# Editing a nanobody against a MerR family regulator

The target is a MerR family DNA-binding transcriptional regulator from Actinomycetes, possibly just one domain of it.

Target sequence: MTGLLSIGEFATVTHLSVKTLRHYHEAGLLTPERVDPHSGYRYYSADQIPTAQVIRRFRDLDMPVPEVRRLLAADVGDRGALIADHLALLQRRLAATSEAVGTLQRLLEPAPRPLDVVYRHEPAAG

Starting nanobody, numbered sequentially along the chain: DVQLQASGGGSVQAGGSLRLSCVASQNISDVTQVGWYRQVPGSQRERVALITALMTSYAGSVEGRFTISRDNAKNSIYLQMNNLKPEDSAVYYCRADGREGYWGQGTQVTVSS

Modelled complex:
């Protein structure tokens, strides 16, 4: 029994592009089960489908390829720290994005009426 | 050139246990896929257990009896084999997948009825 998927079949099942799968191979992130010694063509095992799905999830969370590779290669006891590090990064990005949104929202606010300026003594910044 | 050395094989009675070890000549701490395979003469090599991503998978014939693990500090991959059956007799090989696949030399496991 072959039990192997061509790179095209694997790309279809995993919803990844062939280009992405080649990149993952070259980066040592997801290695084909077999590479044909004559043609160089890549074949994957169906057992690797869940791995590709996990990789896609972390990539969708903006984890860089080298960091995903470190996470996948880590001993079980070390994985929590690596995930926590990425969570902290995302939390920092969320805070920065929230600040940027607030800045943009202030730019869209209507200007106070000038004839009522004495009204409020001064415009408050933010 | 990475070399993997498998050891821990031997003869046991059915129902017994063995622990296989595989030590790499180079650091494998960034290798994302590691596995154990077995081969009976005249047959294709069969995947027995695989660590990939955050998950493990096992051949159906060994599920619940075998456990694969890795220890990056010792540069090692292990296979704990419990409740061994005569059908488990084979040469066992370890494999580590970085940018290229690396194979170990095998270790013989023989299970007597």
């Amino acid at each position: 029994m072959t039990g192997l998927l061509s790179i095209g079949e694997f790309a279809t099942v995993t919803h990844l592009s062939v280009k992405t799968l080649r990149h993952y191979h070259e980066a040592g992130l997801l290695t084909p089960e077999r590479v044909d010694p004559h043609s160089g063509y890549r074949y994957y095992s169906a057992d690797q489908i869940p791995t590709a799905q996990v990789i896609r999830r972390f990539r969708d969370l903006d984890m860089p390829v080298p960091e995903v590779r470190r996470l996948l290669a880590a001993d079980v006891g070390d994985r929590g720290a690596l995930i926590a590090d990425h969570l902290a990064l995302l939390q920092r990005r969320l805070a920065a994005t929230s600040e940027a949104v607030g800045t943009l929202q202030r730019l869209l606010e209507p200007a106070p009426r000038p004839l009522d300026v004495v009204y409020r003594h001064e415009p408050a910044a933010g | 050139d990475v070399q993997l050395q498998a050891s821990g094989g031997g003869s046991v009675q059915a129902g017994g246990s063995l622990r296989l070890s595989c030590v790499a000549s180079q650091n494998i701490s960034d290798v994302t896929q590691v596995g154990w395979y077995r081969q009976v003469p005249g047959s294709q090599r069969e995947r027995v257990a695989l660590i990939t991503a955050l998950m493990t998978s096992y051949a159906g014939s060994v599920e619940g009896r075998f456990t694969i693990s890795r220890d990056n500090a010792k540069n090692s991959i292990y296979l704990q084999m419990n409740n061994l059956k005569p059908e488990d007799s084979a040469v066992y090989y370890c494999r580590a997948d970085g940018r290229e696949g690396y194979w170990g030399q095998g270790t013989q496991v023989t299970v007597s009825s």

All structures and binding changes here are computed predictions, not measurements.

1. Is this binder predicted to improve with T52V/G98L? It appears not; modelled binding worsens greatly. In the starting design, the binder's Thr52 in CDR2 hydrogen-bonds to and rests against target Thr51, while the backbone of Gly98 in CDR3 bonds to target Thr31. Valine resembles threonine in shape but lacks its hydroxyl, which may matter. The variant has no reliable pose, however, and neither edit can be singled out. The start remains the working design.

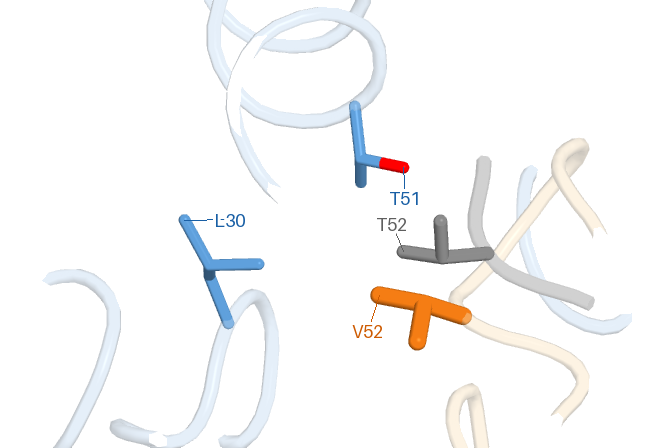
T52V near target Leu30 and Thr51, with the old side chain gray, the new one orange and target residues blue. The close-ups each come from a single predicted structure, whose polar contacts are dashed; a bond that most other predictions lack is treated as absent in the text.

2. How does T32F/Q33W/A53L affect the predicted favourability of binding? It falls steeply. The binder's Thr32 in CDR1 bonds to the backbone of target Gly28 and Leu29, and its neighbour Gln33 bonds to target Thr31 and Gln48. Ala53 in CDR2 nestles against target Thr51, Val54 and Leu72. Larger side chains could crowd these sites and forfeit polar contacts. No dependable complex emerges, and the edits are dropped.

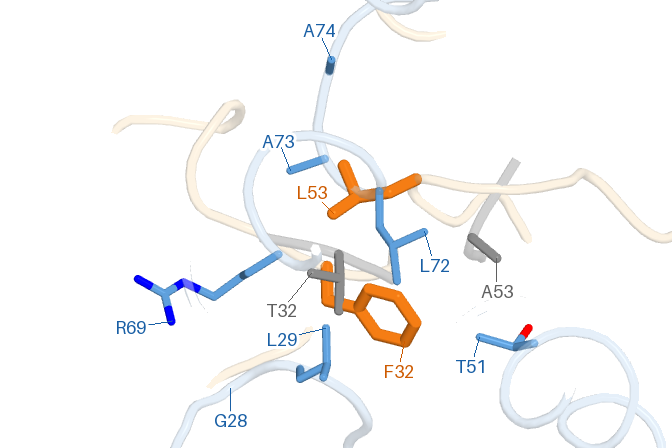
T32F and A53L, overlaid on the earlier pose, near target Leu29, Thr51, Arg69 and Leu72.

3. Would S57Y be expected to raise or lower binding relative to the working design? Lower it, most likely, and by a lot. The binder's Ser57 in CDR2 only grazes target Asp47, and with tyrosine there the nanobody cannot be placed with confidence. So slight an original contact does not explain the loss. Serine stays.

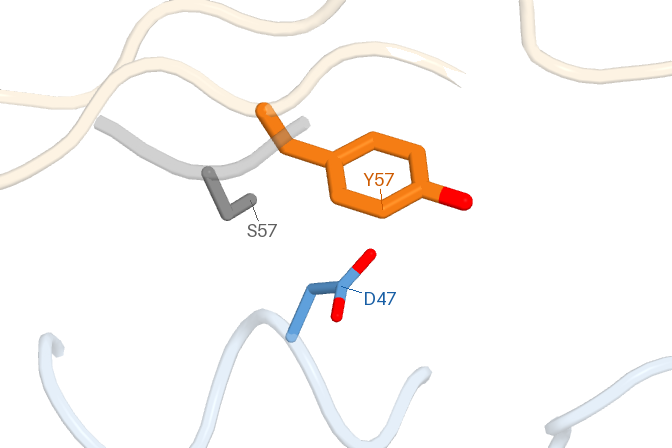
S57Y beside target Asp47.

4. Does A53D/L54F improve predicted binding? It appears not; binding is far worse and the pose uncertain. The binder's Ala53 and Leu54 share a largely nonpolar patch, with Leu54 lying against target Leu71, Leu72 and Arg79. Burying an aspartate beside target Val54 and Leu72 would plausibly be costly, although this pair cannot separate the two effects. The pair is set aside.

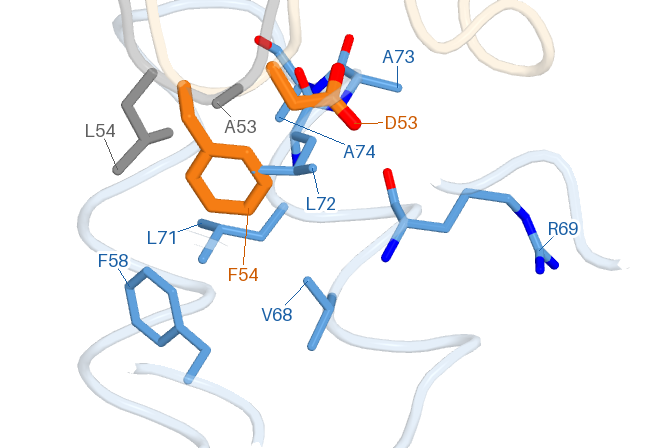
A53D and L54F, overlaid on the earlier pose, near target Phe58, Leu71 and Leu72.

5. What does L54D do to the computed favourability of binding? It drops sharply, leaving no trustworthy pose. Aspartate might seem a partner for target Arg79, but the binder's Leu54 also covers target Leu71 and Leu72. The likely lesson is that this site needs nonpolar surface more than a complementary charge. Leucine is retained.

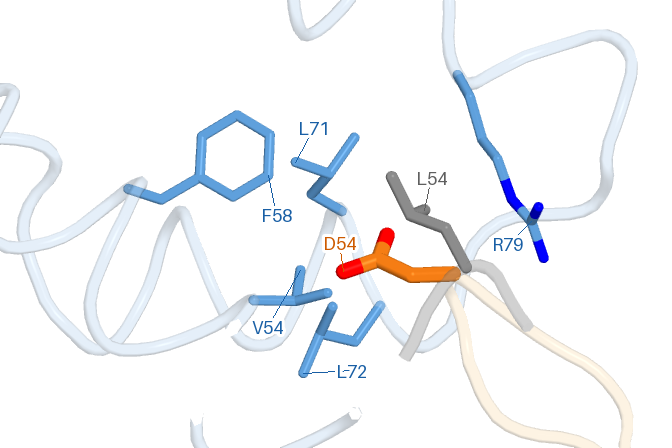
L54D, overlaid on the earlier pose, among target Val54, Phe58, Leu71, Leu72 and Arg79.

6. Should T52Y/S57Y raise or lower predicted binding? Lower it, most likely, by a wide margin. The binder's Thr52, which bonds to target Thr51, and Ser57, near target Asp47, both become large rings, and no convincing complex forms. S57Y alone already does comparable harm in this background, so little is learned about Tyr52. Neither edit is kept.

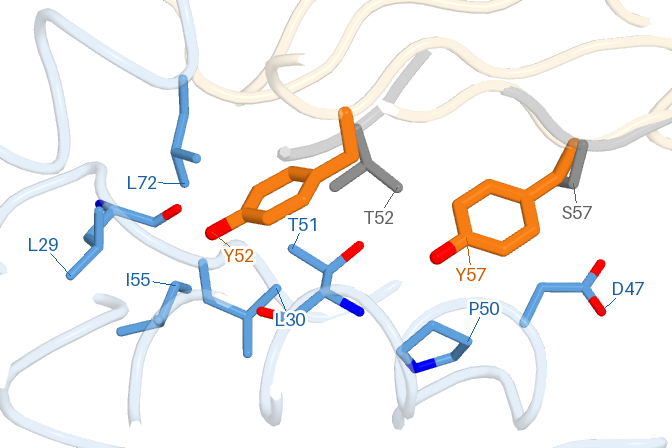
T52Y and S57Y, overlaid on the earlier pose, near target Asp47, Pro50 and Thr51.

7. Is the binder predicted to benefit from S29L/T32F/G98S? It appears not; modelled binding is much poorer, with no settled pose. The binder's Ser29 in CDR1 merely brushes target Ala73, whereas Thr32 and Gly98 bond to the target loop spanning Gly28 to Thr31. Phe32 recurs from round 2 and is a suspect, but it is not tested alone. The working design stands.

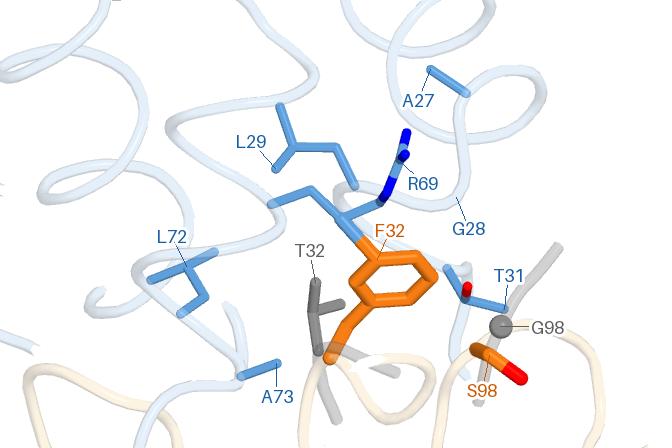
T32F and G98S near target Gly28, Leu29, Thr31 and Leu72.

8. How is the predicted favourability of binding affected by L54F? It goes up. Like the leucine it replaces, the binder's Phe54 meets target Leu71 and Arg79. It gives up Leu72 in this model but reaches target Val54 and Phe58, suggesting that the broader ring fills the hydrophobic pocket better. This also points to Asp53 as the problem in round 4. L54F enters the working design.

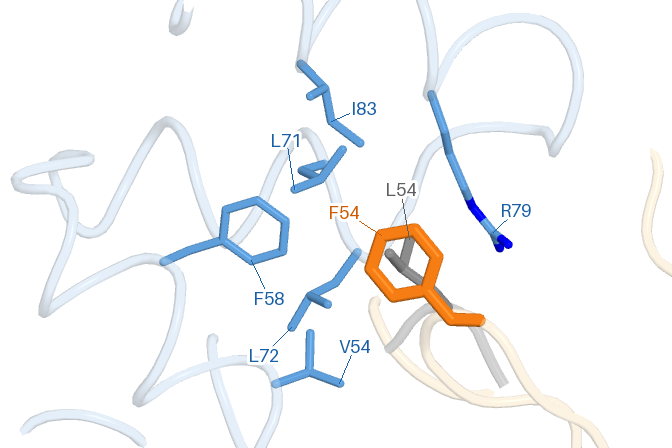
L54F among target Val54, Phe58, Leu71, Leu72 and Arg79.

9. Would R99W be expected to strengthen or weaken binding? Weaken it, most likely, and severely. In the working design, the binder's Arg99 in CDR3 only skims target His25, Glu26 and Gly28, and the tryptophan variant has no credible pose. Losing positive charge near Glu26 could contribute, but such faint contacts do not account for the result. Arginine stays.

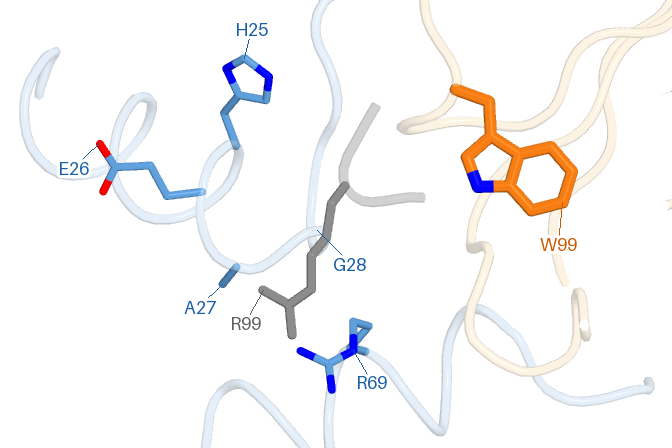
R99W, overlaid on the earlier pose, near target His25, Glu26 and Gly28.

10. Is modelled binding improved by M55F/S57R? It appears so. In the binder's CDR2, Met55 lies on target Pro50, and Phe55 extends that contact to Thr51. Arg57 turns serine's glancing approach to target Asp47 into a salt bridge. Both suit this helix, which offers a nonpolar face beside an acidic residue, although their shares of the gain are unknown. Both are carried forward.

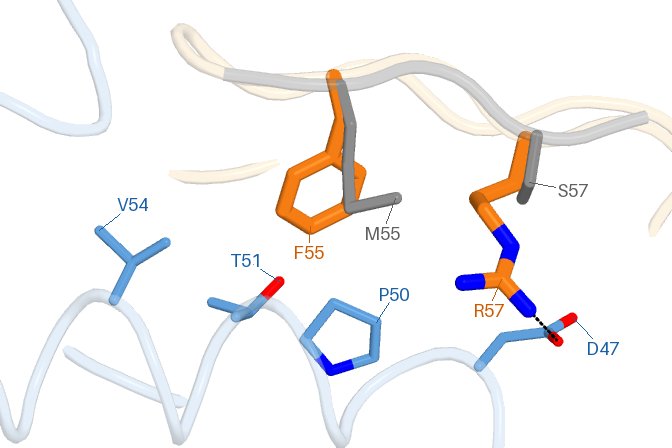
M55F and S57R against target Asp47, Pro50, Thr51 and Val54.

11. How does the computed favourability of binding respond to D30G/A53G/R57Y? It rises. The binder's position 30 in CDR1 stays at the fringe. Gly53 loses alanine's contacts with target Leu72 and Arg79 almost entirely, while Tyr57 trades the salt bridge for packing on target Asp47 and a hydrogen bond to its backbone. The binder's Gln33 regains its bonds to target Thr31 and Gln48, and the Thr52 backbone bonds to target Thr51, though the binder's Tyr37 and Arg95 lose contacts around target Glu33. The nanobody may be seating itself differently, which could explain why tyrosine fits now but not in round 3. All three edits are adopted, with no individual credit.

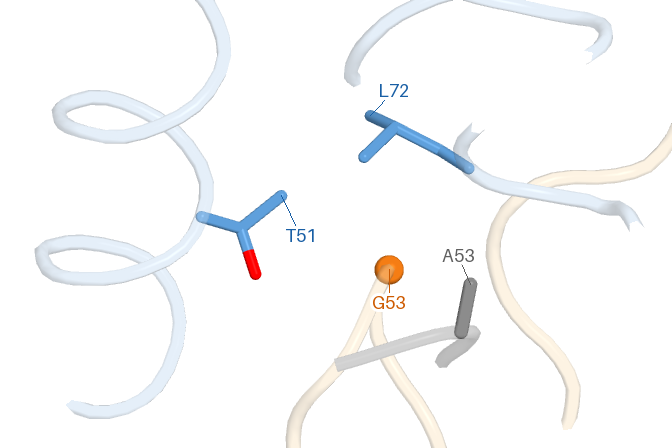
A53G near target Thr51 and Leu72, with the old binder overlaid on the new pose.

12. Is G53A/G98I likely to raise or lower predicted binding? Lower it, and substantially. The binder's Ala53 touches target Thr51 and Leu72 and bonds through its backbone to Arg79. Ile98 leans on target Glu33 but loses glycine's backbone bond to Thr31. The restored methyl could disturb the new seating, or branched isoleucine could strain CDR3; the contacts do not decide it. Both glycines remain.

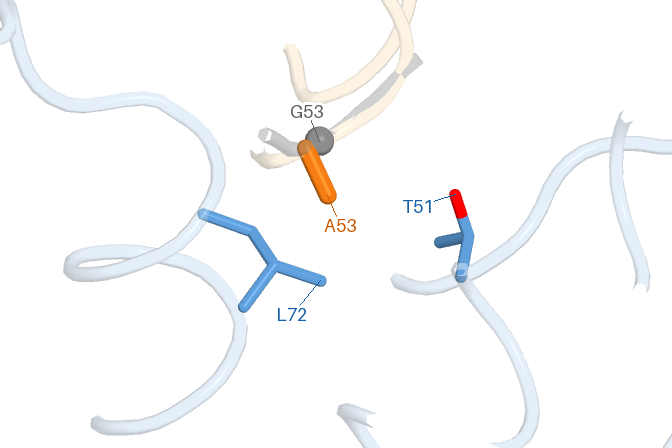
G53A beside target Thr51 and Leu72.

13. Is this binder predicted to improve with T52K/G98L? It appears not; little changes. The binder's Lys52 forms salt bridges with target Glu33 and Asp47 and keeps the backbone bond to Thr51, but threonine's side-chain bond goes. So does the bond from the binder's framework Tyr37 to Glu33, and Leu98 hardly reaches target Thr31. Gains and losses may cancel. The edits are not adopted.

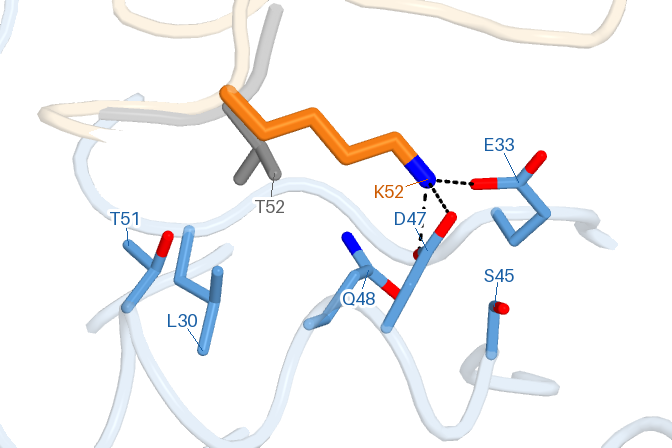
T52K near target Glu33, Asp47 and Thr51.

14. What happens to the predicted favourability of binding with F54V? It goes down. The binder's Phe54 now spans target Val54, Leu71, Leu72 and Arg79, whereas valine reaches only Arg79. Together with rounds 5 and 8, this suggests that being nonpolar is not enough: the side chain must also be large enough to fill the pocket. Phenylalanine stays.

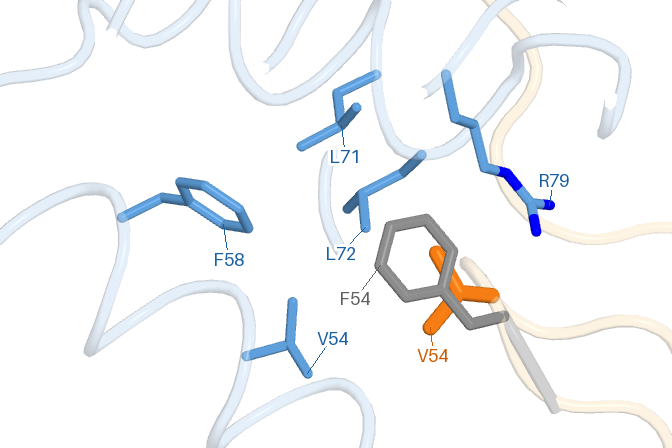
F54V among target Val54, Phe58, Leu71, Leu72 and Arg79.

15. Would G30D/E100D be expected to raise or lower binding? Neither; it would likely stay about the same. The binder's Asp30 gains a salt bridge with target Arg69, while position 100 in CDR3 has no lasting target contact with either acid. An exposed ion pair may barely repay the cost of shedding water. The result also hints that D30G contributes little in round 11. The working design is unchanged.

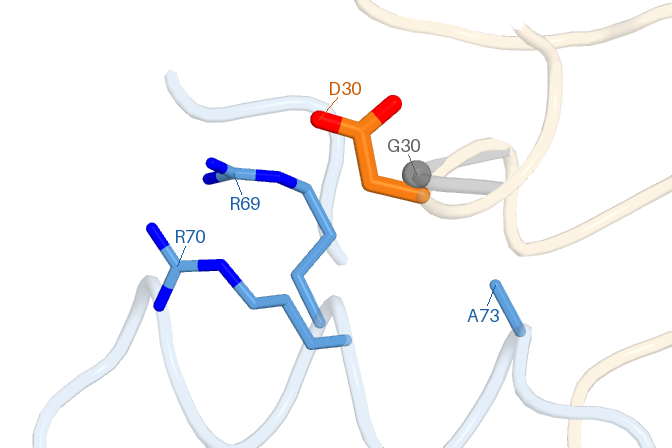
G30D near target Arg69, Arg70 and Ala73.

16. Does Y57F/G98L improve computed binding? It appears not; binding is essentially level. The binder's Phe57 still rests on target Asp47 without tyrosine's hydrogen bond, so the ring may matter more than the hydroxyl. Leu98 exchanges the bond to target Thr31 for contact with Glu33, and the binder's Asp97 slips off Thr31. Neither edit is carried forward.

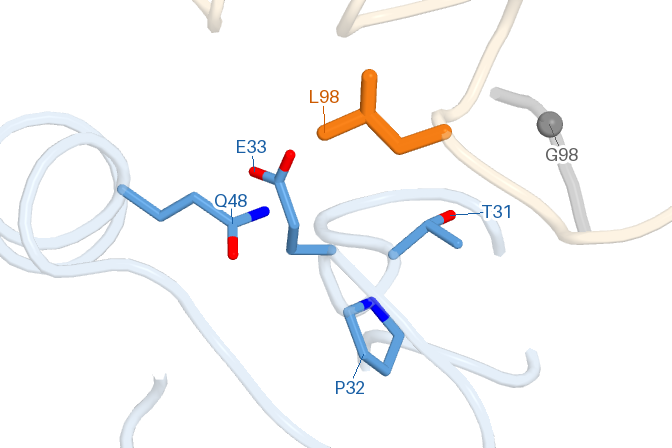
G98L near target Thr31 and Glu33, with the old binder overlaid on the new pose.

17. How is the modelled favourability of binding affected by T52K? It is practically unaffected. The binder's Lys52 again pairs with target Glu33 and Asp47, but its framework residues Tyr37 and Arg47 both lose their hold on Glu33. Lysine seems to compete for an acid that already has partners. Its neutrality also shows that the threonine hydroxyl is replaceable here. Thr52 stays.

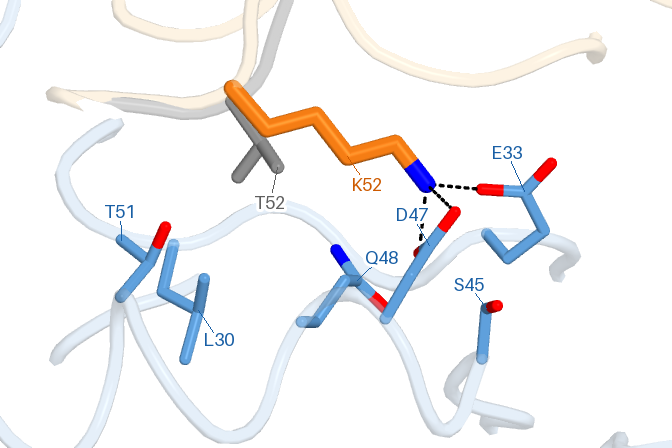
T52K near target Glu33, Ser45, Asp47 and Thr51.

18. Should T32I/Q33Y/F55P raise or lower predicted binding? Lower it, most likely, and heavily, with no reliable pose. The edits remove the binder's Thr32 hydroxyl near target Leu29, the Gln33 amide near target Thr31 and Gln48, and the Phe55 ring covering target Pro50, Thr51 and Val54. Proline could also distort CDR2. Any of these might be responsible, and none is kept.

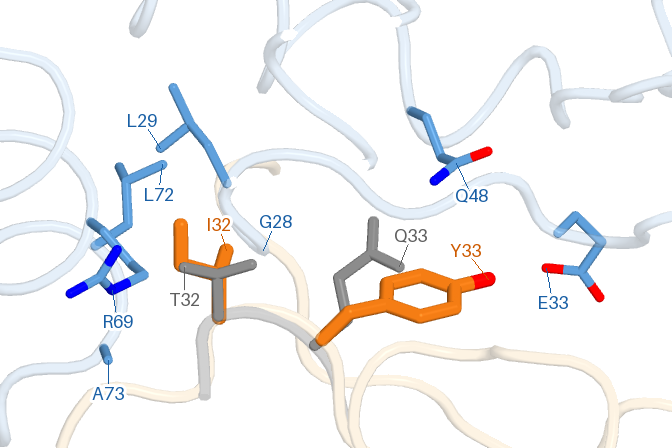
T32I and Q33Y, overlaid on the earlier pose, near target Leu29, Gln48 and Leu72.

19. Is the binder predicted to gain from G98L? It appears not; binding hardly moves. The binder's Leu98 settles against target Glu33 and loses the bond to Thr31, but neighbouring Asp97 swaps its packing on Thr31 for a backbone bond, perhaps compensating. This tolerance casts suspicion on T52V in round 1, though the background differs. Glycine stays.

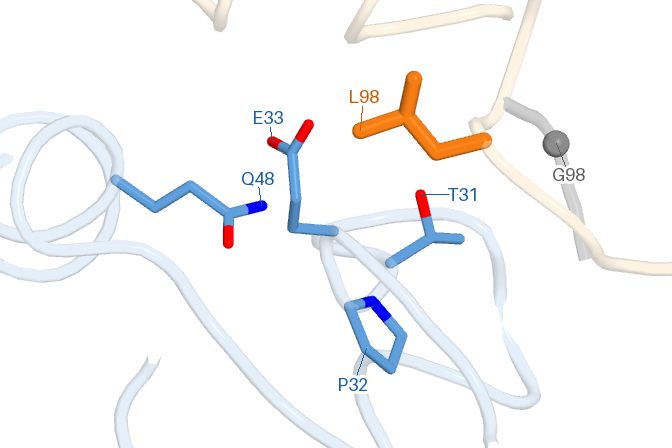
G98L near target Thr31, Pro32 and Glu33, with the old binder overlaid on the new pose.

The best design overall comes from round 11 and carries D30G/A53G/L54F/M55F/S57Y. It is predicted to bind far better than the start, with a confidently modelled interface.

Final sequence: DVQLQASGGGSVQAGGSLRLSCVASQNISGVTQVGWYRQVPGSQRERVALITGFFTYYAGSVEGRFTISRDNAKNSIYLQMNNLKPEDSAVYYCRADGREGYWGQGTQVTVSS

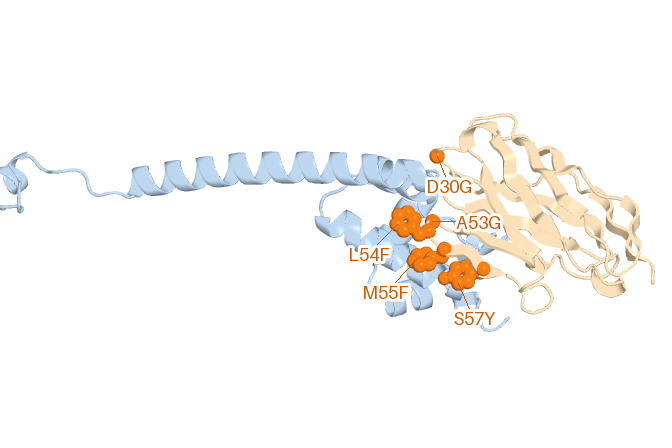
The final complex, with the target pale blue, the binder pale orange and side chains that differ from the start as orange spheres.

The predictions favor a binder whose CDR2 lays aromatic rings on the target's helices. The clearest preference is a large hydrophobic side chain at binder position 54, with phenylalanine the best tried against target Val54, Leu71, Leu72 and Arg79. Phe55 covers target Pro50 and Thr51, and a ring at binder position 57 suits target Asp47, though only in the later background that includes Gly53.

Around this core, the predictions favor keeping the polar contacts: binder Thr32, Gln33 and Gly98 along the target loop from Leu29 to Thr31, and Thr52 on target Thr51. The framework's Tyr37 and Arg47 hold target Glu33, and its Arg70 and Asn72 meet the target around Ala73 and Asp75, though these go unedited.

The predictions disfavor aspartate at binder position 53 or 54, valine at 54 and tryptophan at 99. Bulkier residues at 32, 33 and 53 also fare poorly, but are tested only in combinations. New salt bridges from position 30 or 52 bring no predicted gain, so filling the hydrophobic pocket while preserving the surrounding hydrogen bonds looks the better course.